Student: The target is a YpoC-like domain-containing protein from Bacillaceae, with this sequence: MKIDIPEAFQVPPFYNESYVVKEDTVASLKDICQAVPFYYDITLEKRPWKQKHTYVPMLLDWWKDEEPLLEHFYAKRNPKAANKKMIVMTAVFIDALFWMNETQVQGITTIAKKVNSLQFKPVNCEERLAFILNGPIRYHTYVQLKAMYVELGKLYAKSKVLEANKSKR

The starting design is a 76-residue minibinder: MSKKEQAFELIKAAREEFQREKGDGATPEDRRALIRRLLRIASKYGLSADHADRIVDTLRRNGRITPEELRAILAN

Backbone model:
Amino acid sequence: MKIDIPEAFQVPPFYNESYVVKEDTVASLKDICQAVPFYYDITLEKRPWKQKHTYVPMLLDWWKDEEPLLEHFYAKRNPKAANKKMIVMTAVFIDALFWMNETQVQGITTIAKKVNSLQFKPVNCEERLAFILNGPIRYHTYVQLKAMYVELGKLYAKSKVLEANKSKR
Amino acid sequence: MSKKEQAFELIKAAREEFQREKGDGATPEDRRALIRRLLRIASKYGLSADHADRIVDTLRRNGRITPEELRAILAN
Repeated sequence: MKIDIPEAFQVPPFYNESYVVKEDTVASLKDICQAVPFYYDITLEKRPWKQKHTYVPMLLDWWKDEEPLLEHFYAKRNPKAANKKMIVMTAVFIDALFWMNETQVQGITTIAKKVNSLQFKPVNCEERLAFILNGPIRYHTYVQLKAMYVELGKLYAKSKVLEANKSKR
Repeated sequence: MSKKEQAFELIKAAREEFQREKGDGATPEDRRALIRRLLRIASKYGLSADHADRIVDTLRRNGRITPEELRAILAN
């Protein structure tokens, strides 16, 4: 299957190509997102931002699964071993952030500025995300991404409480 | 005994203890704790990043790692 990458997504560290080829085999959400960052935003398949309570917890749990290995690579001073996982988990963070705000990621070109319009976001999200995107392999990038995932989990829990209170009114 | 053989025996023992204590009732958090323990062994005995990655990947995909799978990973 050929997937055309919109120009707005042709930005390091994710893409510099105009298309990718994905095997047509049935694959899990994790396998798809590992192979094609932002797949669901690009193809509009399933539209996970309309089903955030199904998909956002899956993405947050995925980070918890990956964190021990990433920590191990950086503790061993092997950031090159962490590189691909950091790129994928950065894309997954952006998806979780936008989808929990019921918003599609429409491109990466100005993504750090676009986070300012989101209701639920980490403190200083624009600056912190720009820092992460500028150098995904660095140890300080891992530290920042880890902190942002912790904050995102708390924000997701808060957003659920706020929704429950609104539906009762 | 070589560092690889020592790591194999310690990882095998940790896996056996995990299976005995948790069995089929292991939670995702229990498996993450096992992963952290195996990574500490990998670090102590100088296993490669590739070995560590393949051990963790096997645990995540299968929910467990057998001695045969572990031996195959460490042999390469």

Where do they meet?

Tutor: Binder helices 2 and 3 cover a helical patch of the target formed by Pro68, Leu69, His72 and Phe73. Around it lie charged target residues, including Asp31, Lys64, Asp65, Glu66 and Lys85. All structures and binding effects here are computed by a model, not measured.

Student: Each variant is compared with the best design so far, the parent sequence. What does A52M, in helix 3, do?

Tutor: By the model, it makes binding far more likely. The binder's Ala52 only grazes the target's Leu69 and His72, whereas Met52 rests against His72, which in turn loses its contact with binder Leu39. The longer, flexible side chain probably fills space that a methyl group cannot. A52M is carried forward.

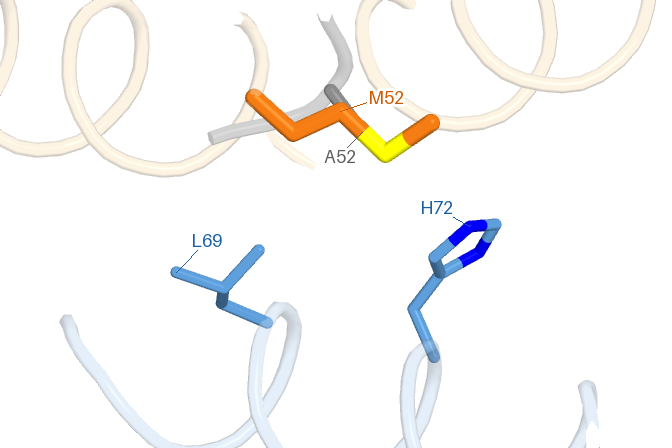
A52M is shown with the old side chain in gray, the new one in orange, and target residues Leu69 and His72 in blue. These views use one predicted model apiece and draw its polar contacts as dashes; the text goes by what most predictions agree on, which may be fewer bonds.

Student: What about R32A, in helix 2?

Tutor: That variant is predicted to be less likely to bind. In the parent sequence, Arg32 forms salt bridges with the target's Asp61 and Asp65 and lies against its Lys64. Alanine merely brushes target Lys64 and Pro68, and a new bridge from binder Arg36 to target Glu67 apparently does not compensate. Arg32 stays.

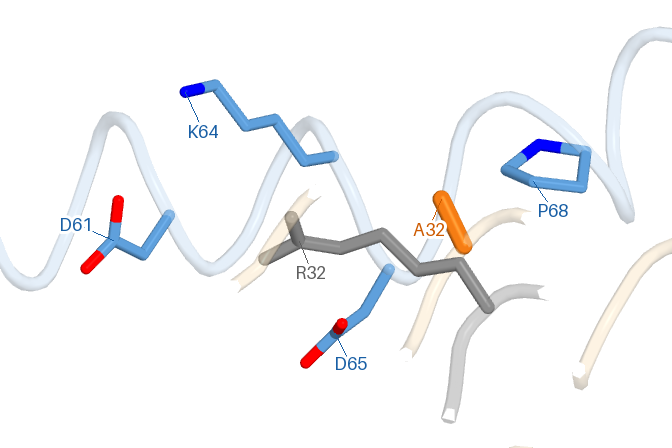
R32A is shown with target residues Asp61, Lys64, Asp65 and Pro68.

Student: And L39W, further along that helix?

Tutor: Binding becomes far less likely in the model. The binder's Leu39 sits on the target's Pro68 and Leu69, but with tryptophan there is no reliable placement of the binder, so no new contacts can be read. The large ring system may simply not fit. Leucine is retained.

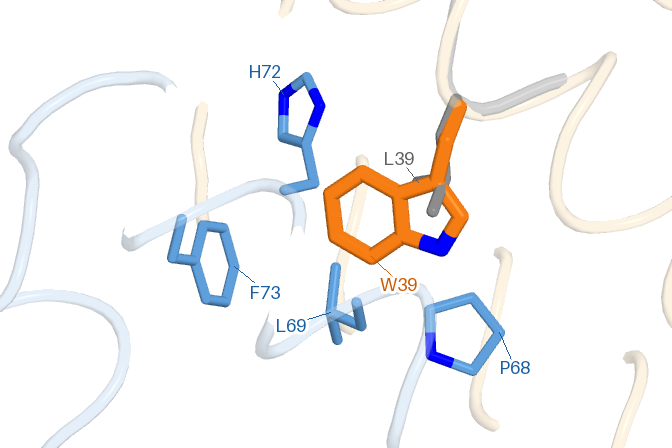
The L39W variant is laid onto the parent's pose beside target residues Pro68, Leu69, His72 and Phe73.

Student: How does R31H, also in helix 2, fare?

Tutor: The model finds it much less likely to bind. The binder's Arg31 has a salt bridge to the target's Asp65, while histidine makes no lasting contact. Being shorter and mostly uncharged, it is presumably a poor partner for that carboxylate. The substitution is dropped.

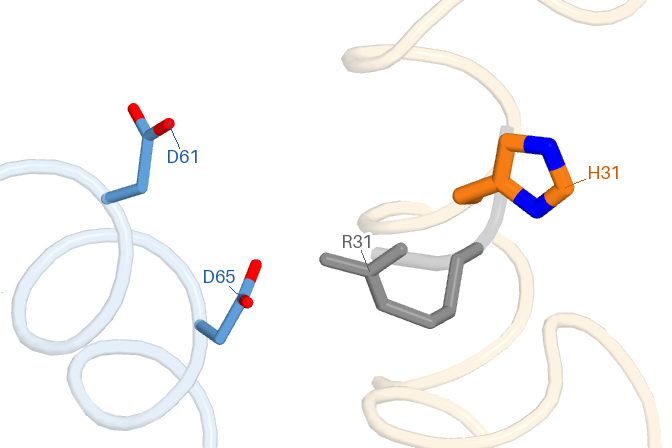
R31H appears with target residues Asp61 and Asp65.

Student: What does the same exchange do in helix 3, as R61H?

Tutor: It lowers the predicted likelihood of binding. The binder's Arg61 pairs with the target's Asp31, whereas His61 only skims that residue and target Ser28. Arginine's reach and charge seem useful here too, and it remains.

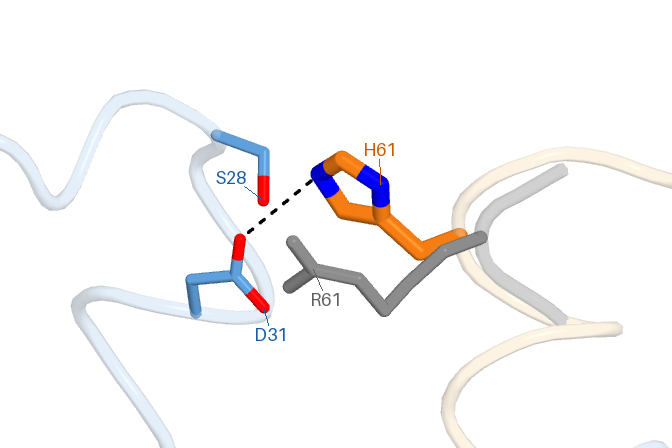
R61H is drawn beside target residues Ser28 and Asp31.

Student: And its neighbour, with R60N?

Tutor: This variant is far more likely to bind, by the model. The binder's Arg60 bridges to the target's Asp31 and Glu66 and leans on its Lys30, Trp62 and Asp65, which puts it near the like charge of Lys30. Asn60 instead nestles against target Asp65 and hydrogen-bonds to its backbone.

Elsewhere, binder Arg36 gains a salt bridge to target Glu71, binder Leu39 regains target His72, and binder Asp53 is no longer close to target Glu66. A compact, neutral side chain may relieve repulsion and let both helices settle. R60N joins A52M in the parent sequence.

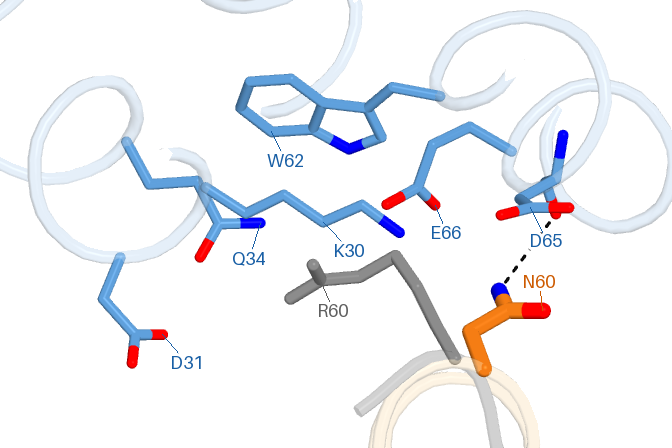
R60N is shown among target residues Lys30, Asp31, Trp62, Asp65 and Glu66.

Student: What happens with L39A?

Tutor: The modelled chance of binding falls sharply. The binder's Leu39 now touches the target's Pro68, Leu69 and His72, and with alanine the model cannot settle on a bound arrangement. A methyl group probably leaves too much of that patch uncovered. Leu39 stays.

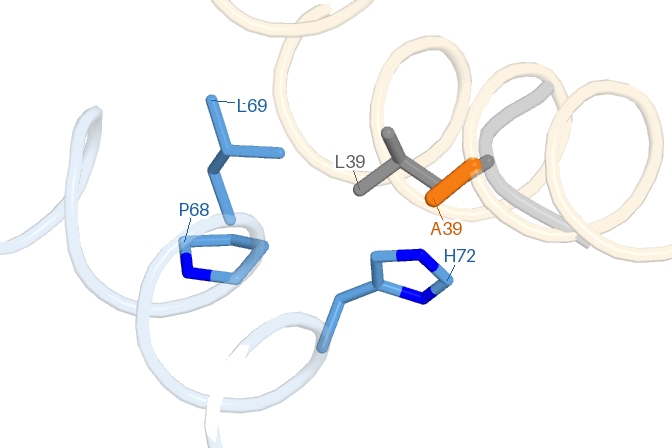
L39A is shown with target residues Pro68, Leu69 and His72.

Student: How about R32Y?

Tutor: It is much less likely to bind, according to the model. The binder's Arg32 lies along the target's Lys64 and pairs with its Asp65, while the tyrosine variant yields no trustworthy complex. Since a small and a large neutral residue both do worse, the lost positive charge is a plausible common cause. Arginine is kept.

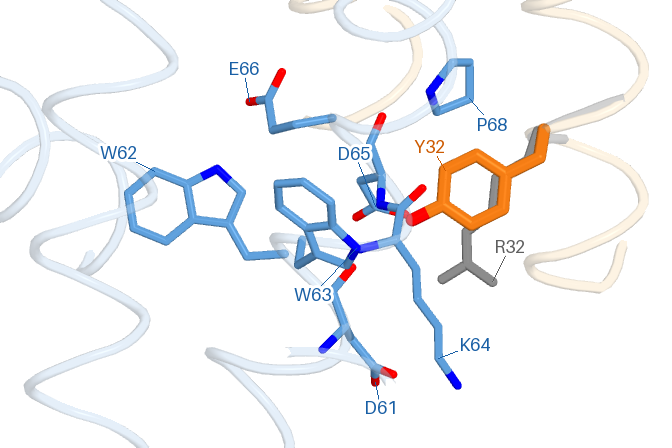
The R32Y variant is overlaid on the parent's pose, with target residues including Asp61, Lys64, Asp65 and Pro68.

Student: What does D53T do in helix 3?

Tutor: It greatly raises the predicted likelihood of binding. The binder's Asp53 contacts the target's Leu69 and forms a salt bridge with its Lys85. Thr53 keeps the Leu69 contact, and binder Asp57 takes over the bridge, although it also comes near the like charge of target Glu66. Threonine, small and uncharged with a methyl group, may be a better neighbour for leucine. D53T enters the parent sequence.

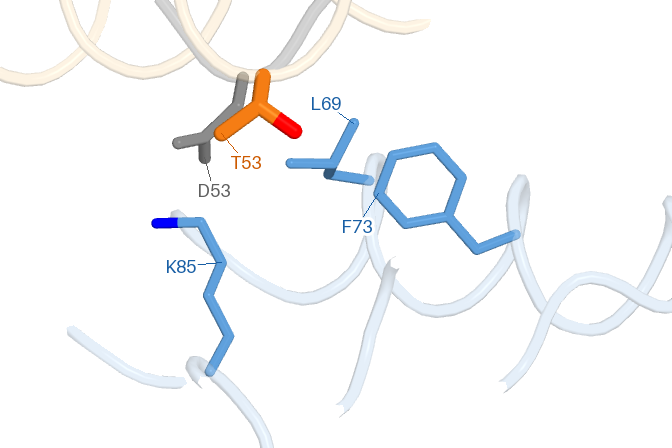
D53T appears beside target residues Leu69, Phe73 and Lys85.

Student: And L39N?

Tutor: By the model, binding is far less likely. The parent's Leu39 covers the target's Pro68, Leu69 and His72, but the variant's position on the target is uncertain. Asparagine is close to leucine in size yet polar, which suggests that this position needs nonpolar character as well as fit. It is not adopted.

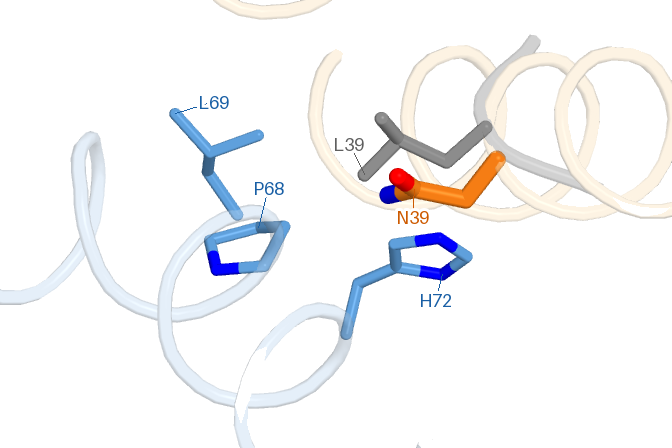
The L39N variant is superimposed on the parent's pose with target residues Pro68, Leu69 and His72.

Student: What about S43F, a turn further along helix 2?

Tutor: The model rates it about as likely to bind as the parent sequence. The binder's Ser43 hardly reaches the target's His72 and Lys76, while phenylalanine lies against both. Added contact does not always bring a predicted gain, and Ser43 stays.

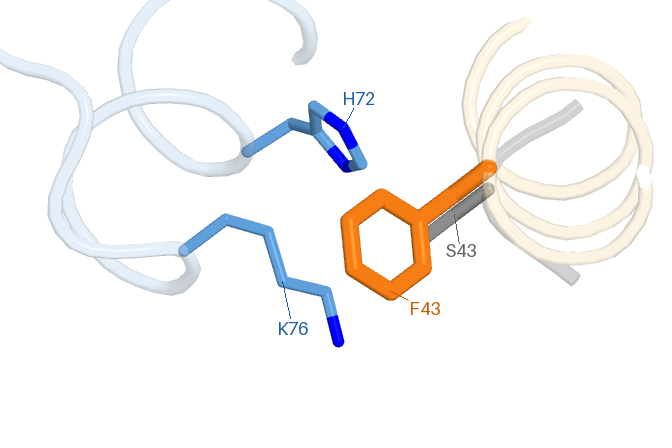
S43F is drawn with target residues His72 and Lys76.

Student: How does R36F, in the same helix, compare?

Tutor: It comes out far less likely to bind in the prediction. The binder's Arg36 rests on the target's Pro68 and bridges to its Glu71. Phenylalanine touches both but cannot pair charges. Binder Arg32 also leaves target Lys64 and Asp65 for Glu67, so the cost may include disturbing a neighbour. Arg36 is retained.

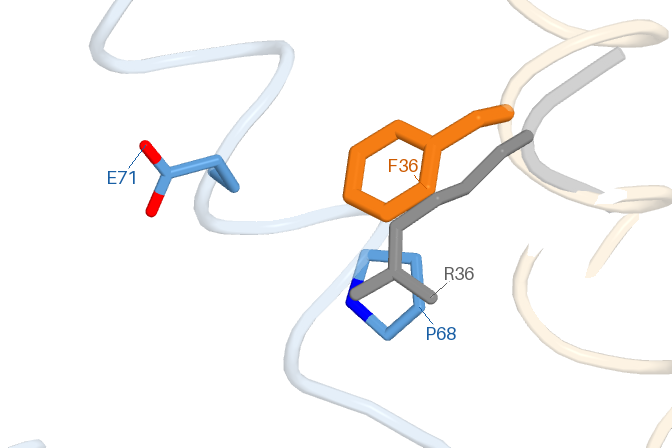
R36F is shown beside target residues Pro68 and Glu71.

Student: And E29R, a charge reversal early in helix 2?

Tutor: The computed likelihood of binding is essentially unchanged. Neither glutamate nor arginine at binder position 29 holds a steady contact with the target, which probably explains the indifference. The parent sequence keeps Glu29.

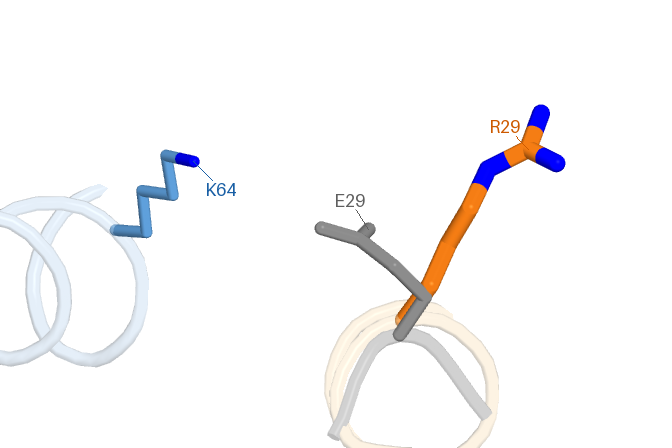
E29R appears with target residue Lys64.

Student: What does L39A do now that the parent sequence carries Thr53?

Tutor: Once again, the model makes it far less likely to bind. Where the binder's Leu39 spans the target's Pro68, Leu69 and His72, alanine keeps only His72. Binder Arg32 picks up target Pro68, but binder Arg36, Met52 and Thr53 lose target Glu71, His72 and Leu69, respectively. Leucine appears to seat both helices, and it stays.

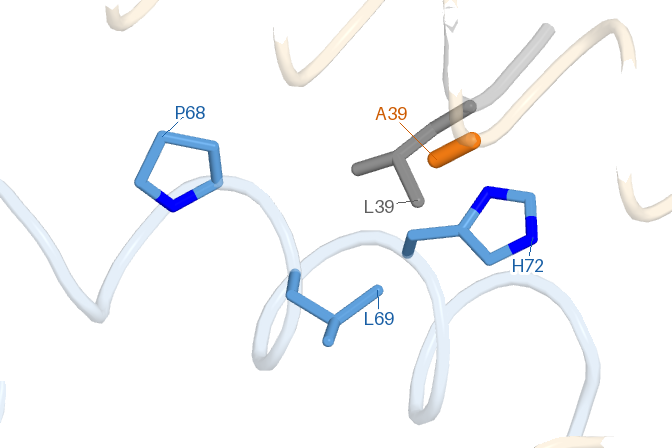
L39A is drawn alongside target residues Pro68, Leu69 and His72.

Student: What about S43I?

Tutor: Predicted binding becomes much less likely. Isoleucine presses on the target's His72, which the binder's Ser43 only grazes, and binder Leu39 loses its own contact there. Binder Ile35 moves from target Pro68 to Asp65, binder Arg36 loses target Glu71, and binder Arg32 nears the like charge of target Lys64. Since phenylalanine is tolerated, size alone is an unlikely cause. Isoleucine's branching next to the backbone may shift helix 2. Serine remains.

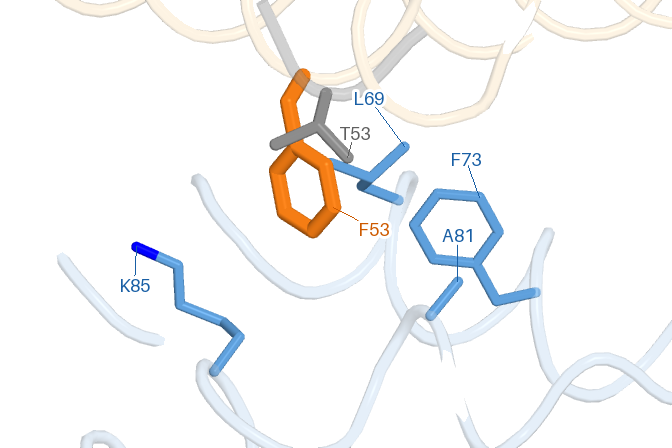
S43I is shown with target residues His72 and Lys76.

Student: How does T53F turn out?

Tutor: It is less likely to bind, by the model. The binder's Thr53 contacts the target's Leu69, and phenylalanine extends to target Phe73, Ala81 and Lys85 as well. Binder Asp57, however, loses its bridge to Lys85, along with its closeness to target Glu66. The ring may get in the way of that charge pair. Thr53 is kept.

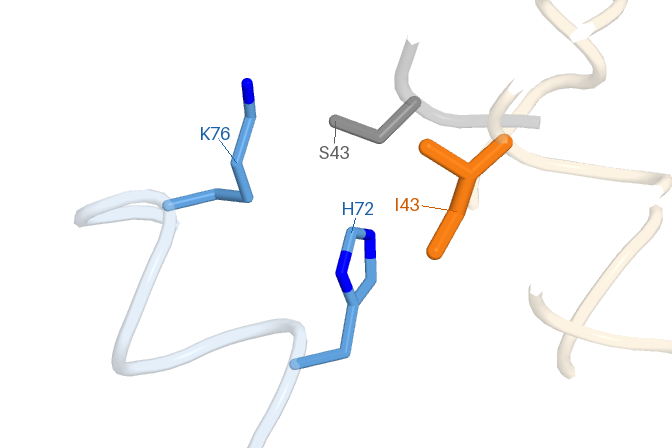
T53F appears among target residues Leu69, Phe73, Ala81 and Lys85.

Student: And A49L, in helix 3?

Tutor: The model judges binding less likely. The binder's Ala49 sits against the target's Phe73. Leucine keeps that contact and reaches Asn78 in a target loop, but binder Leu39 loses target His72. The extra bulk perhaps props the binder away from the central patch, and alanine stays.

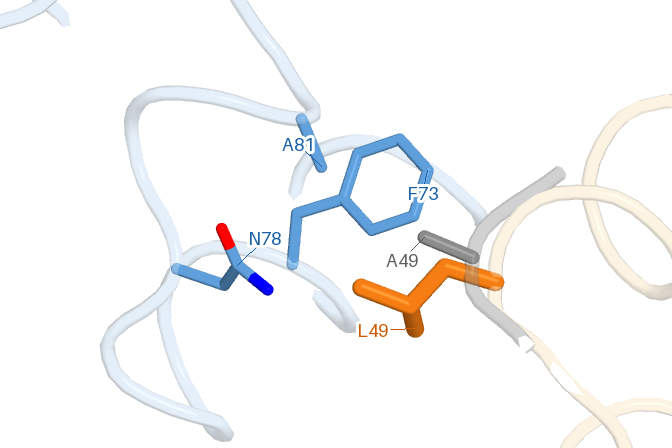
A49L is shown beside target residues Phe73, Asn78 and Ala81.

Student: Which design is best overall?

Tutor: The one carrying A52M, R60N and D53T. Its interface is confidently predicted, and by the model it is far more likely to bind than the starting design. Its sequence is: MSKKEQAFELIKAAREEFQREKGDGATPEDRRALIRRLLRIASKYGLSADHMTRIVDTLNRNGRITPEELRAILAN

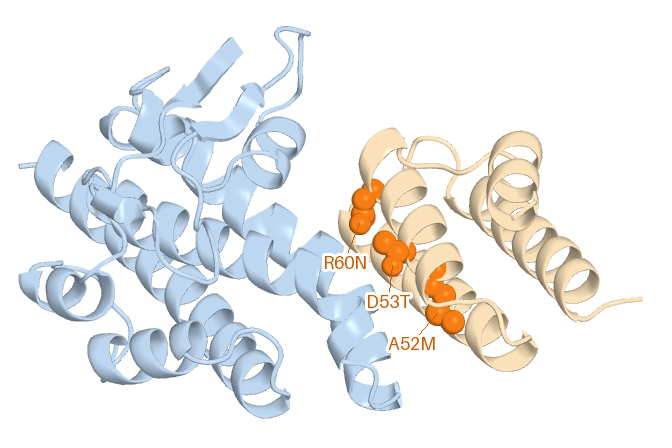
The whole final complex is shown with the target in pale blue, the binder in pale orange, and the side chains that differ from the start as orange spheres.

Student: So what does this target want from a binder?

Tutor: The predictions favor a closely fitted nonpolar centre over the target's Pro68, Leu69, His72 and Phe73. On the binder, that means leucine at 39, supported by Ile35 and Val56, with a flexible methionine at 52, a small neutral threonine at 53 and a compact alanine at 49.

Around that centre, they favor binder arginines that reach acidic partners: Arg32 for target Asp65, Arg36 for target Glu71 and Arg61 for target Asp31. Binder Arg31 also seems worth keeping, though its salt bridge is absent from the final model. Binder Asp57 pairs with target Lys85, while binder position 60 does better with a short, neutral side chain that hydrogen-bonds to the target's backbone.

They argue against replacing the binder's Leu39 with something much larger, smaller or polar, removing those arginines, adding bulk at 49 or 53, or placing isoleucine at 43. Extra contact at one position tends not to pay in the model when it costs neighbouring residues theirs.